Q: The target is ScpB, a subunit of the SMC-Scp complex from Actinomycetota.

Target sequence: MELTTAAALEAILFVAEAPVSSKRLCEVLGIERSELDREVVALSDRLESTERGLRLERVAGGWRLYTRPELSGYLESFVSRWSINRLSAASQEVLAVITYRQPVSRNQISEIRGVDSSSSLRTLERMGLVEVTGRLPVPGHPALYGTTELLLEKLGLDSLEELPPLSERVPSPEVMDGLATRTSVS

Starting minibinder: MIEEIEAFMERLRKSGLTGKESYEEMSEFIEELKEEAEEADDDDDDAFDAAIFLLMIMFINFLLYRPHQ

In silico complex, binder last:
């Protein structure tokens, strides 16, 4: 029994460790873009059955299989907790600032937060969630930070435009300090 | 207003919505909060800004840490 292009598509997405572009999928499968577009829709439809545990998502400009959000309770019970959620409240705050205000320098982040952000920046950079996207043309050439494709992958988003425009104003440093206290427990 | 945000996020966690479906729920909730803030007096602007920024942090955290491949 010969397996179809649809089966090959599913298998490629299963073994992939990162989102796969439509261009790459066409190359590997030896098909035209119009055929790939149909196969992706068909695969997505098949996965919507309540008897399936995966969902096909467009993420970071490519395609990737994810577990269905409805199963998070089972998955949280299975997954080791000590390896999952170690961003400090400060790092979560810095990530949010960068996400919504990029490109932004360390000093600008610290001014918004009212506290030094160097440790959180190093952590986020080491994890691959933020990166230097430019430098200011002033003495010292301070780095400007932005989010990465890996962050989009981790958030399950195709682009940052899928985040709602939440903040039009910058909270005061005193308010930011209060928020850090509340988020440290999550 | 903080309690409303926490309750909303708990409902979102239980909903099983995808990231994109969560965006729509988030957008509606943000608009409801804006309407409530406009009906309140003006001295709540800092509280509203803080609440919205807390929501932003919690939503990013929710998306970041939900289990997936």
């Amino acid at each position: 029994m010969e397996l179809t292009t649809a089966a090959a598509l599913e298998a490629i997405l299963f073994v992939a460790e990162a989102p796969v572009s439509s261009k790459r999928l066409c190359e590997v499968l030896g098909i035209e873009r119009s055929e790939l577009d149909r196969e992706v829709v068909a695969l997505s439809d098949r996965l919507e059955s309540t008897e399936r545990g995966l969902r096909l998502e467009r993420v970071a400009g490519g395609w990737r299989l994810y577990t269905r959000p409805e199963l998070s309770g089972y998955l949280e019970s299975f997954v080791s907790r000590w390896s999952i959620n170690r961003l400090s409240a400060a790092s979560q705050e810095v990530l949010a600032v960068i996400t919504y205000r990029q490109p932004v320098s360390r000093n600008q982040i610290s001014e918004i937060r009212g506290v030094d952000s160097s440790s959180s920046l190093r952590t986020l950079e080491r994890m691959g969630l933020v990166e230097v996207t430019g430098r200011l043309p002033v003495p010292g050439h301070p780095a400007l930070y932005g989010t990465t494709e890996l962050l989009l992958e981790k958030l399950g988003l195709d682009s940052l435009e899928e985040l709602p425009p939440l903040s039009e104003r910058v909270p005061s440093p005193e308010v930011m300090d209060g928020l850090a206290t509340r988020t440290s427990v999550s | 207003m903080i309690e409303e945000i926490e309750a909303f996020m708990e409902r979102l966690r239980k909903s099983g919505l995808t990231g994109k479906e969560s965006y729509e729920e988030m957008s509606e909730f943000i608009e409801e909060l804006k309407e409530e803030a406009e009906e309140a007096d003006d001295d709540d602007d800092d509280a509203f800004d803080a609440a919205i920024f807390l929501l932003m942090i919690m939503f990013i955290n929710f998306l970041l840490y939900r289990p997936h491949q």

A: All structures and effects described here come from computation, not experiment.

Q: What does p.Tyr23Arg + p.Leu64Trp + p.Tyr65Glu + p.Gln69Phe do to the binder?

A: Computed binding goes up, and these swaps carry forward. On the binder's third helix, Leu64 meets only target Lys154, whereas the larger Trp64 also reaches Leu87, Met127, Leu129 and Leu155 and hydrogen-bonds to the Asn85 backbone. Glu65 forms a salt bridge with target Arg86, and Arg23, on the second helix, bonds to the target backbone at Glu161 through Leu163. Terminal Phe69 rests against target Leu75 and Val79 and pairs backbones with Thr67. Any of these may contribute.

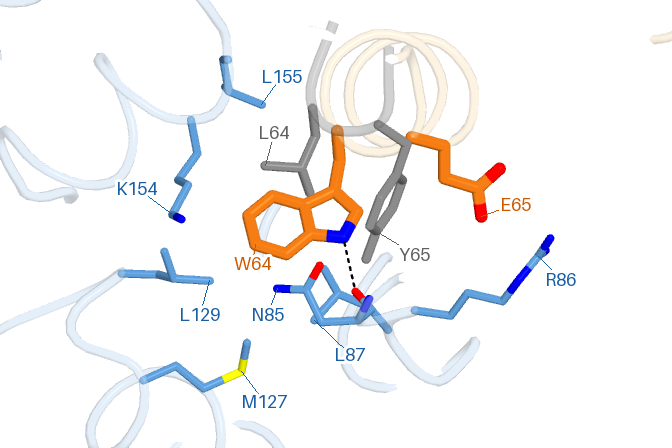
Swaps p.Leu64Trp + p.Tyr65Glu near target Arg86, Leu87 and Met127, with old side chains gray, new ones orange and target residues blue. Only one of the repeated predictions is pictured each time, with dashes for its possible hydrogen bonds; the text follows the consensus of the predictions, so the two can differ.

Q: What about p.Phe48His + p.Ala50Gly + p.Arg66Lys + p.Phe69Ala?

A: The modelled interaction gets weaker. Ala69 loses the contacts with target Leu75 and Val79, Gly50 largely lets go of target Leu179, and Lys66 lacks arginine's hydrogen bond to the target's Leu155 backbone.

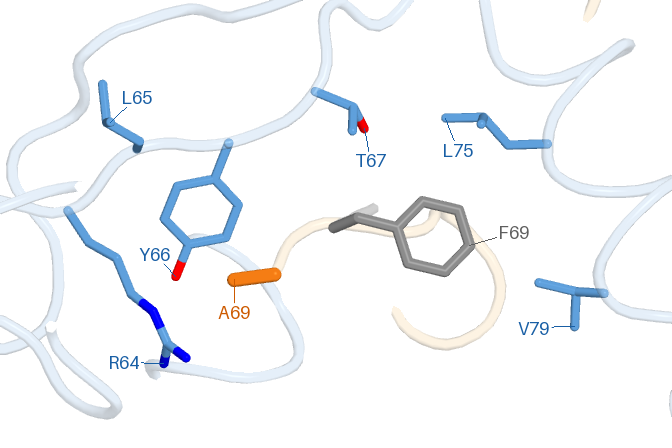
Swap p.Phe69Ala beside target Arg64, Leu75 and Val79.

Q: And restoring two starting residues with p.Trp64Leu + p.Phe69Gln?

A: That is predicted to impair binding. Leu64 keeps only target Lys154 and Leu155, while Gln69 turns to target Arg64. This suggests that at least one of the aromatic rings matters, probably by covering nonpolar surface.

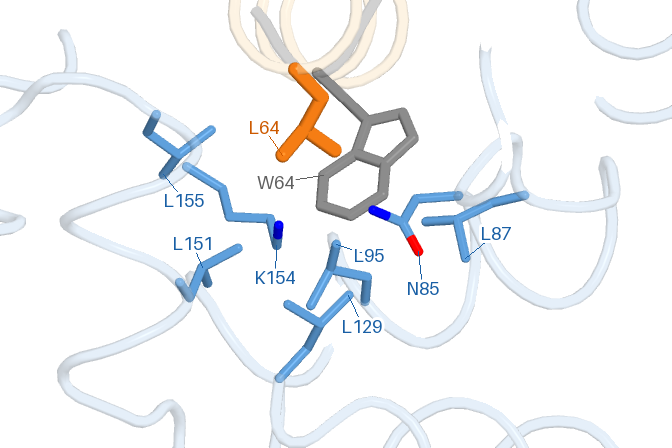
Swap p.Trp64Leu among target Leu87, Leu129, Lys154 and Leu155.

Q: How does p.Ser15Lys + p.Ser27Glu + p.Met56Gly + p.Phe59Tyr fare?

A: It is expected to be a stronger binder and becomes the best design so far. The local contacts don't explain why: Gly56 gives up methionine's packing against target Ala96, Tyr100 and Leu166, Tyr59 keeps the same partners, and Lys15 and Glu27 make little or no contact. New salt bridges from binder Glu6 and Asp46 to target Arg182 and Arg169, respectively, may help.

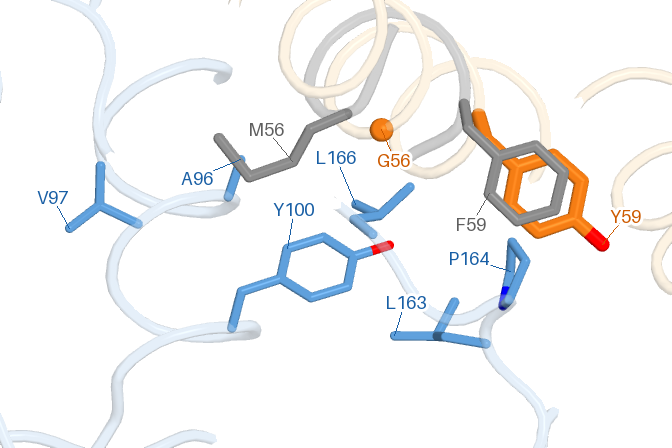
Swaps p.Met56Gly + p.Phe59Tyr with target Tyr100, Leu163, Pro164 and Leu166.

Q: What follows from p.Leu17Phe + p.Arg23Gln + p.Asp49Pro + p.Trp64Phe?

A: Computed binding drops sharply, and no reliable bound structure emerges. Proline may disturb the third helix, and it cannot replace Asp49's salt bridge to target Arg169, but the cause is uncertain.

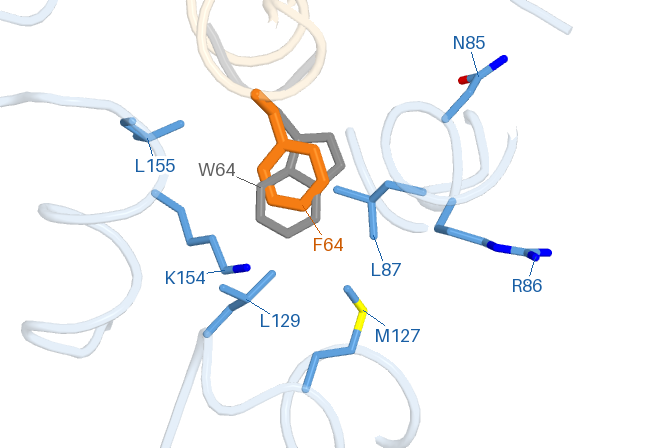
Swap p.Trp64Phe with target Asn85, Leu87 and Met127.

Q: And p.Glu27Lys + p.Phe69Leu?

A: This step is predicted to be deleterious. Leu69 only grazes the target, losing its Leu75 contact and Thr67 backbone pairing, so hydrophobicity alone may not suffice here. Binder position 27 has little contact either way.

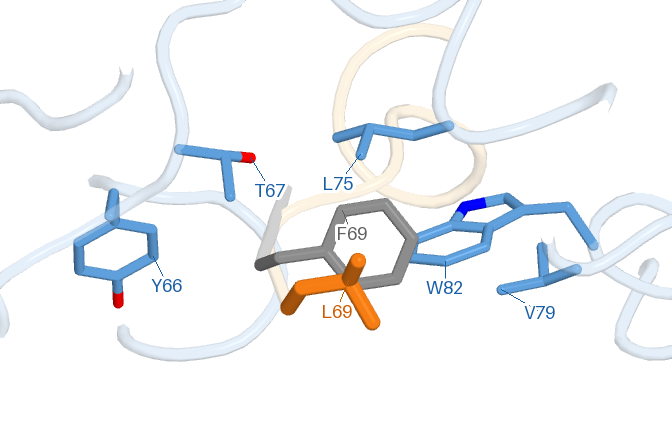
Swap p.Phe69Leu near target Thr67, Leu75 and Trp82.

Q: What happens with p.Ile52Ala + p.Phe53Ala + p.Ile57Val + p.Tyr59Trp?

A: A far weaker binder is expected, with no trustworthy placement on the target. Three swaps shrink third-helix side chains that cover target Leu166, Pro171, Met176 and Ala96, plausibly hollowing out the interface, while Trp59 adds bulk.

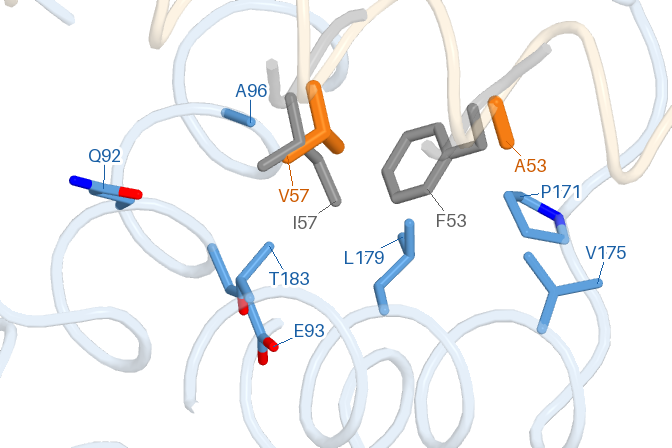
Swaps p.Ile57Val + p.Phe53Ala with target Gln92, Ala96 and Pro171.

Q: How about p.Arg23Asn + p.Asp49Gly + p.Leu54Pro + p.Phe69Leu?

A: The modelled interaction gets much weaker. Gly49 loses the bonds to target Ser167 and Arg169, Pro54 leaves target Leu179, and Leu69 again misses target Leu75. Glycine and proline may also destabilize the helix.

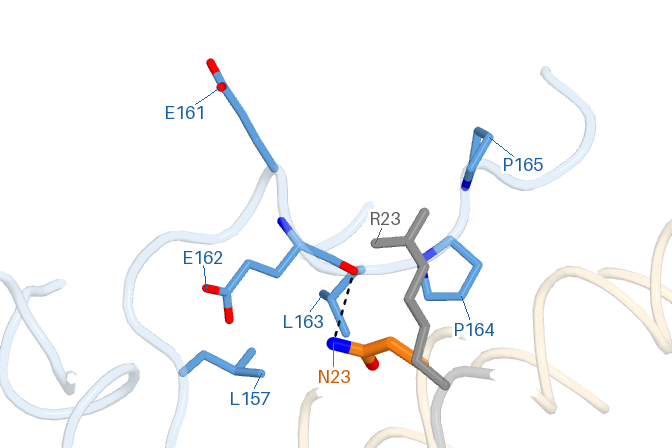
Swap p.Arg23Asn beside target Glu161, Glu162 and Pro164.

Q: What does p.Arg23Ile + p.Glu65Lys + p.His68Phe + p.Phe69Gln do?

A: It is predicted to impair binding severely. Ile23 loses arginine's bonds to the target backbone, and Lys65 replaces the partner of target Arg86 with a like charge. The binder's tail loses its hydrogen bonds to target Glu57 and Thr67.

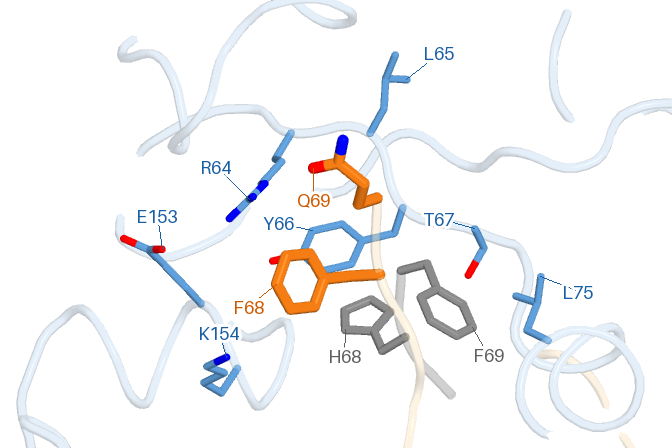
Swaps p.His68Phe + p.Phe69Gln near target Tyr66, Thr67 and Leu75.

Q: And p.Pro67Ala + p.His68Tyr in that tail?

A: Computed binding goes down. Ala67 trades target Ser72, Glu76 and Trp82 for Leu155, and Tyr68 lacks histidine's bond to target Glu57. Binder Phe69 also loses its backbone pairing, suggesting that the tail shifts.

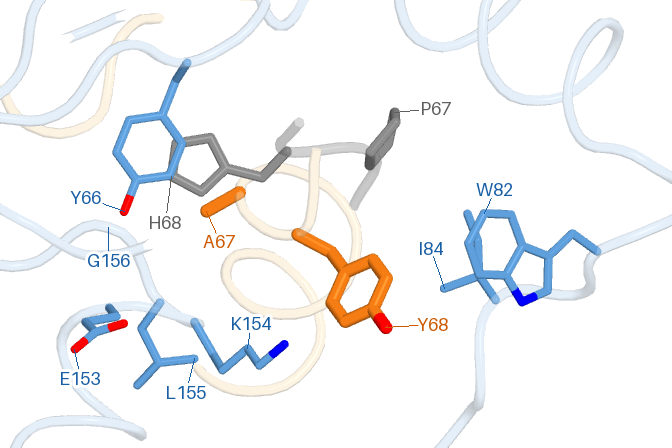
Swaps p.His68Tyr + p.Pro67Ala with target Tyr66, Trp82, Ile84 and Leu155.

Q: What comes of p.Gly19Val + p.Leu54Phe?

A: The pair is predicted to be beneficial and joins the best design so far. On the second helix, Val19 reaches target Leu157, where glycine has no lasting contact, while Phe54 touches target Leu179 less than leucine does. Binder Phe69 gains target Val79 and another bond to Thr67. The added nonpolar contact may help, though neither swap is tested alone.

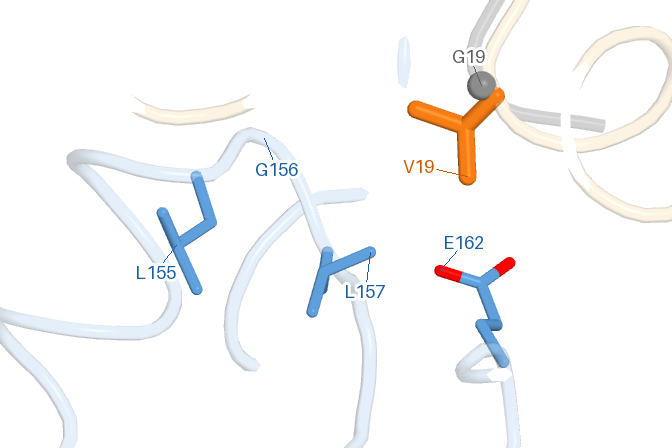
Swap p.Gly19Val beside target Gly156 and Leu157.

Q: What about p.Arg23Lys + p.Asp49Glu + p.Phe54Ala + p.Tyr59Phe?

A: This is expected to be a weaker binder. Lys23 and Phe59 preserve their contacts, and Ala54 meets target Leu179. Glu49, however, loses the salt bridge to target Arg169 despite keeping the charge, so side-chain length may matter.

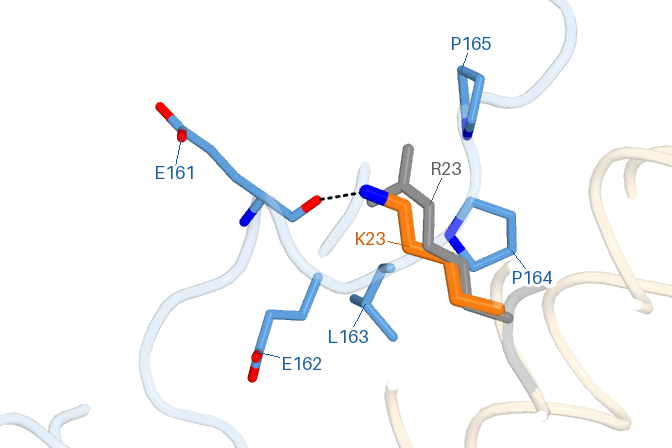
Swap p.Arg23Lys near target Glu161, Glu162 and Pro164.

Q: And p.Arg23Lys + p.Ala50Leu + p.Leu63Phe + p.Phe69His?

A: Computed binding falls steeply, leaving no dependable structure to interpret. Larger residues might crowd target Pro171, Leu155 and Leu157, and histidine is more polar than the ring it replaces against target Leu75.

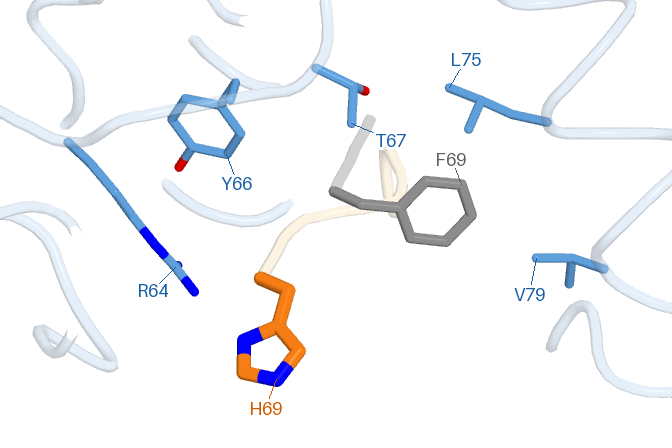
Swap p.Phe69His, laid onto the earlier design's pose, near target Thr67, Leu75 and Val79.

Q: How does p.Gly16Met + p.Pro67Gln turn out?

A: It is predicted to be strongly deleterious, and the binder cannot be placed with confidence. Gly16 only brushes the target, while Pro67 lies against target Ser72 and Glu76. Either may help shape its loop.

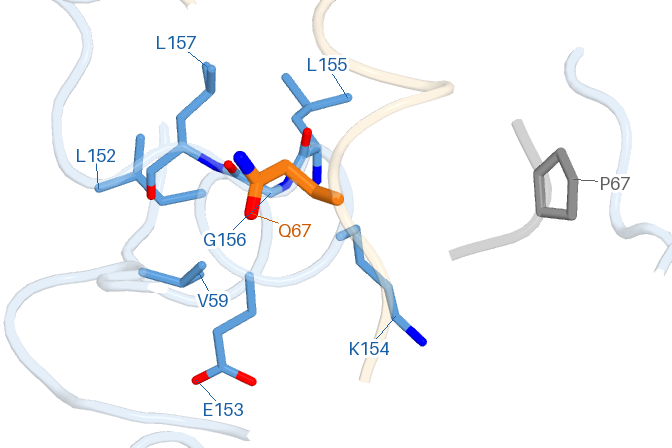
Swap p.Pro67Gln, overlaid on the earlier design's pose, with target Lys154, Leu155 and Gly156.

Q: What is the effect of p.Ala50Lys + p.Gly56Asn + p.Ile60Thr + p.Glu65Tyr?

A: The modelled interaction weakens greatly. Ile60 nestles among target Leu95, Ala96, Thr99 and Tyr100, but the smaller, polar Thr60 retains only Ala96. Tyr65 forfeits the salt bridge to target Arg86 and Lys50 leaves target Pro171, although Asn56 gains some packing.

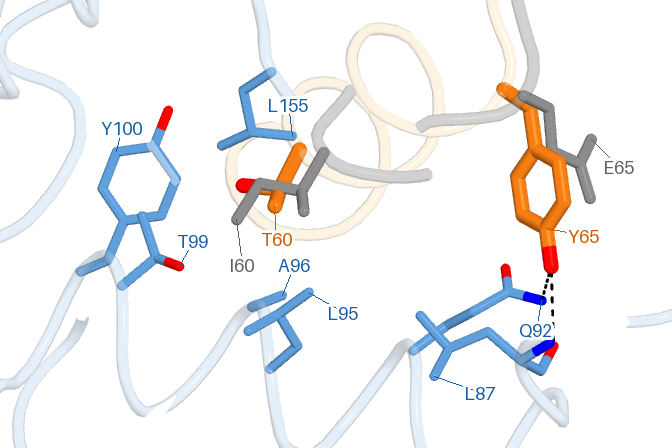
Swaps p.Ile60Thr + p.Glu65Tyr with target Leu87, Leu95, Ala96 and Tyr100.

Q: And p.Asp49Glu + p.Ala50Val + p.Leu63Met + p.Phe69Met?

A: A much weaker binder is expected. Glu49 again lacks the salt bridge, and Met69 exchanges target Thr67, Leu75 and Val79 for Tyr66. Met63 keeps its partners, and Val50's extra contacts apparently cannot compensate.

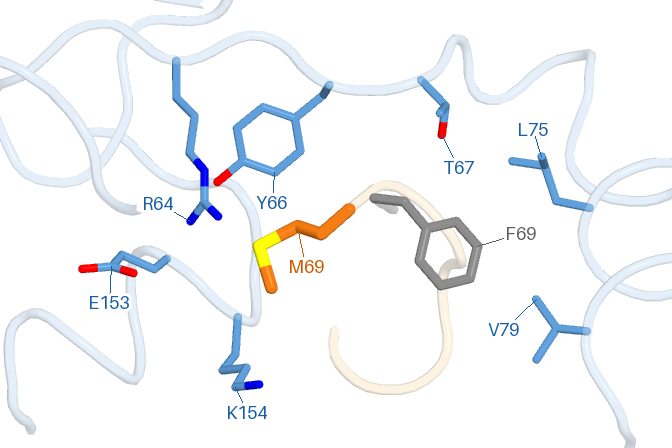
Swap p.Phe69Met beside target Tyr66, Leu75 and Val79.

Q: What does p.Val19Phe + p.His68Lys give?

A: Computed binding goes down a long way. Phe19 moves from target Leu157 to Glu57 and Gly156. Lys68 touches more residues than histidine but loses the bond to target Glu57, and binder Arg66 and Phe69 each lose a hydrogen bond. More contact need not mean a better fit.

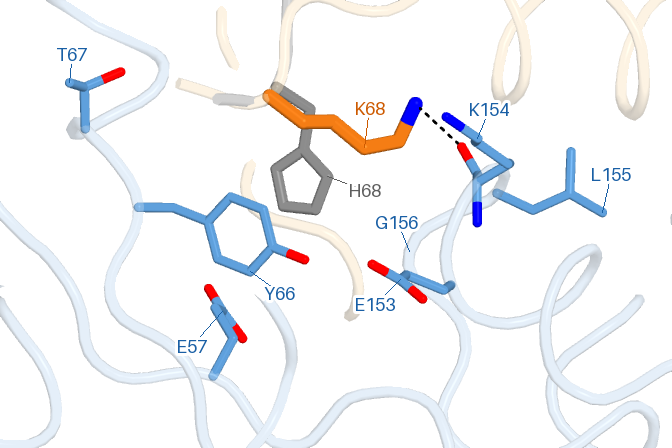
Swap p.His68Lys among target Glu57, Tyr66 and Lys154.

Q: How about p.Glu3Asp + p.Glu6Lys + p.His68Tyr + p.Phe69Glu?

A: This step is predicted to impair binding greatly. Glu69 forms a salt bridge with target Arg64 but abandons Leu75 and Val79. Tyr68 takes over the pairing with target Thr67 and loses Glu57. Neither first-helix position has a stable target contact before or after.

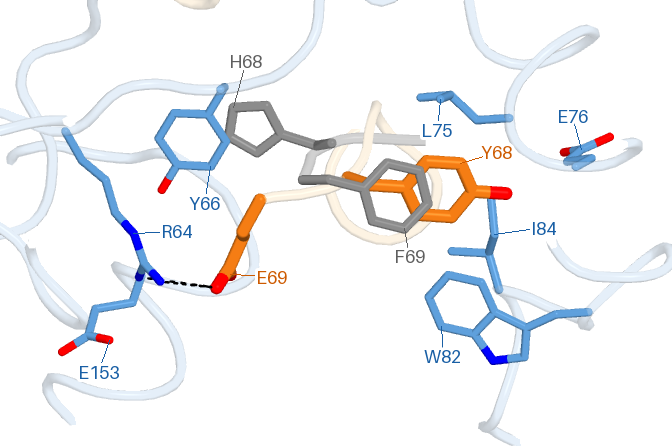
Swaps p.His68Tyr + p.Phe69Glu near target Arg64, Tyr66, Leu75 and Ile84.

Q: Which design is best overall?

A: The one carrying p.Ser15Lys + p.Gly19Val + p.Tyr23Arg + p.Ser27Glu + p.Leu54Phe + p.Met56Gly + p.Phe59Tyr + p.Leu64Trp + p.Tyr65Glu + p.Gln69Phe. It is expected to be a far stronger binder than the start, and its interface is confidently predicted.

Its sequence: MIEEIEAFMERLRKKGLTVKESREEMEEFIEELKEEAEEADDDDDDAFDAAIFFLGIMYINFLWERPHF

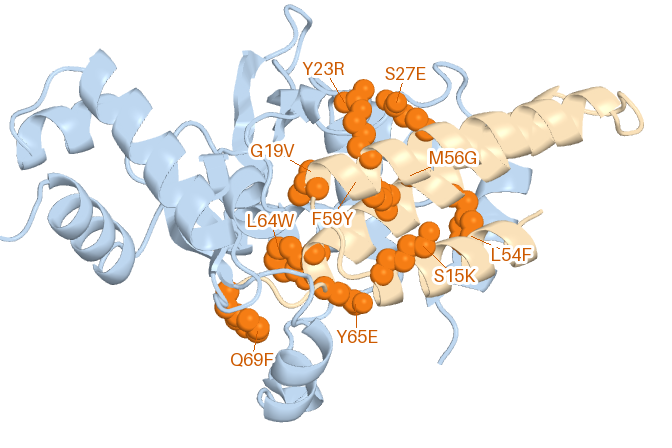
The whole final complex, with the target pale blue, the binder pale orange and side chains that differ from the start as orange spheres.

Q: What does this target want from a binder?

A: The predictions favor a hydrophobic face on the binder's third helix: Phe53 against target Val97, Pro171 and Met176, Ile60 against target Leu95 and Tyr100, and a large aromatic, Trp64, among target Leu87, Met127 and Leu155. Acidic Asp49 and Glu65 flank that face, pairing with target Arg169 and Arg86. On the second helix, they favor a small hydrophobe at 19 and arginine at 23 to bond with the target backbone. In the tail, they favor Pro67, His68 bonded to target Glu57, and Phe69 over target Leu75 and Val79.

Because swaps come in groups, these individual roles are inferences. Still, the predictions disfavor replacing binder Phe69, His68 or Trp64, trimming Phe53 or Ile60, breaking the flanking salt bridges, and putting proline into the third helix.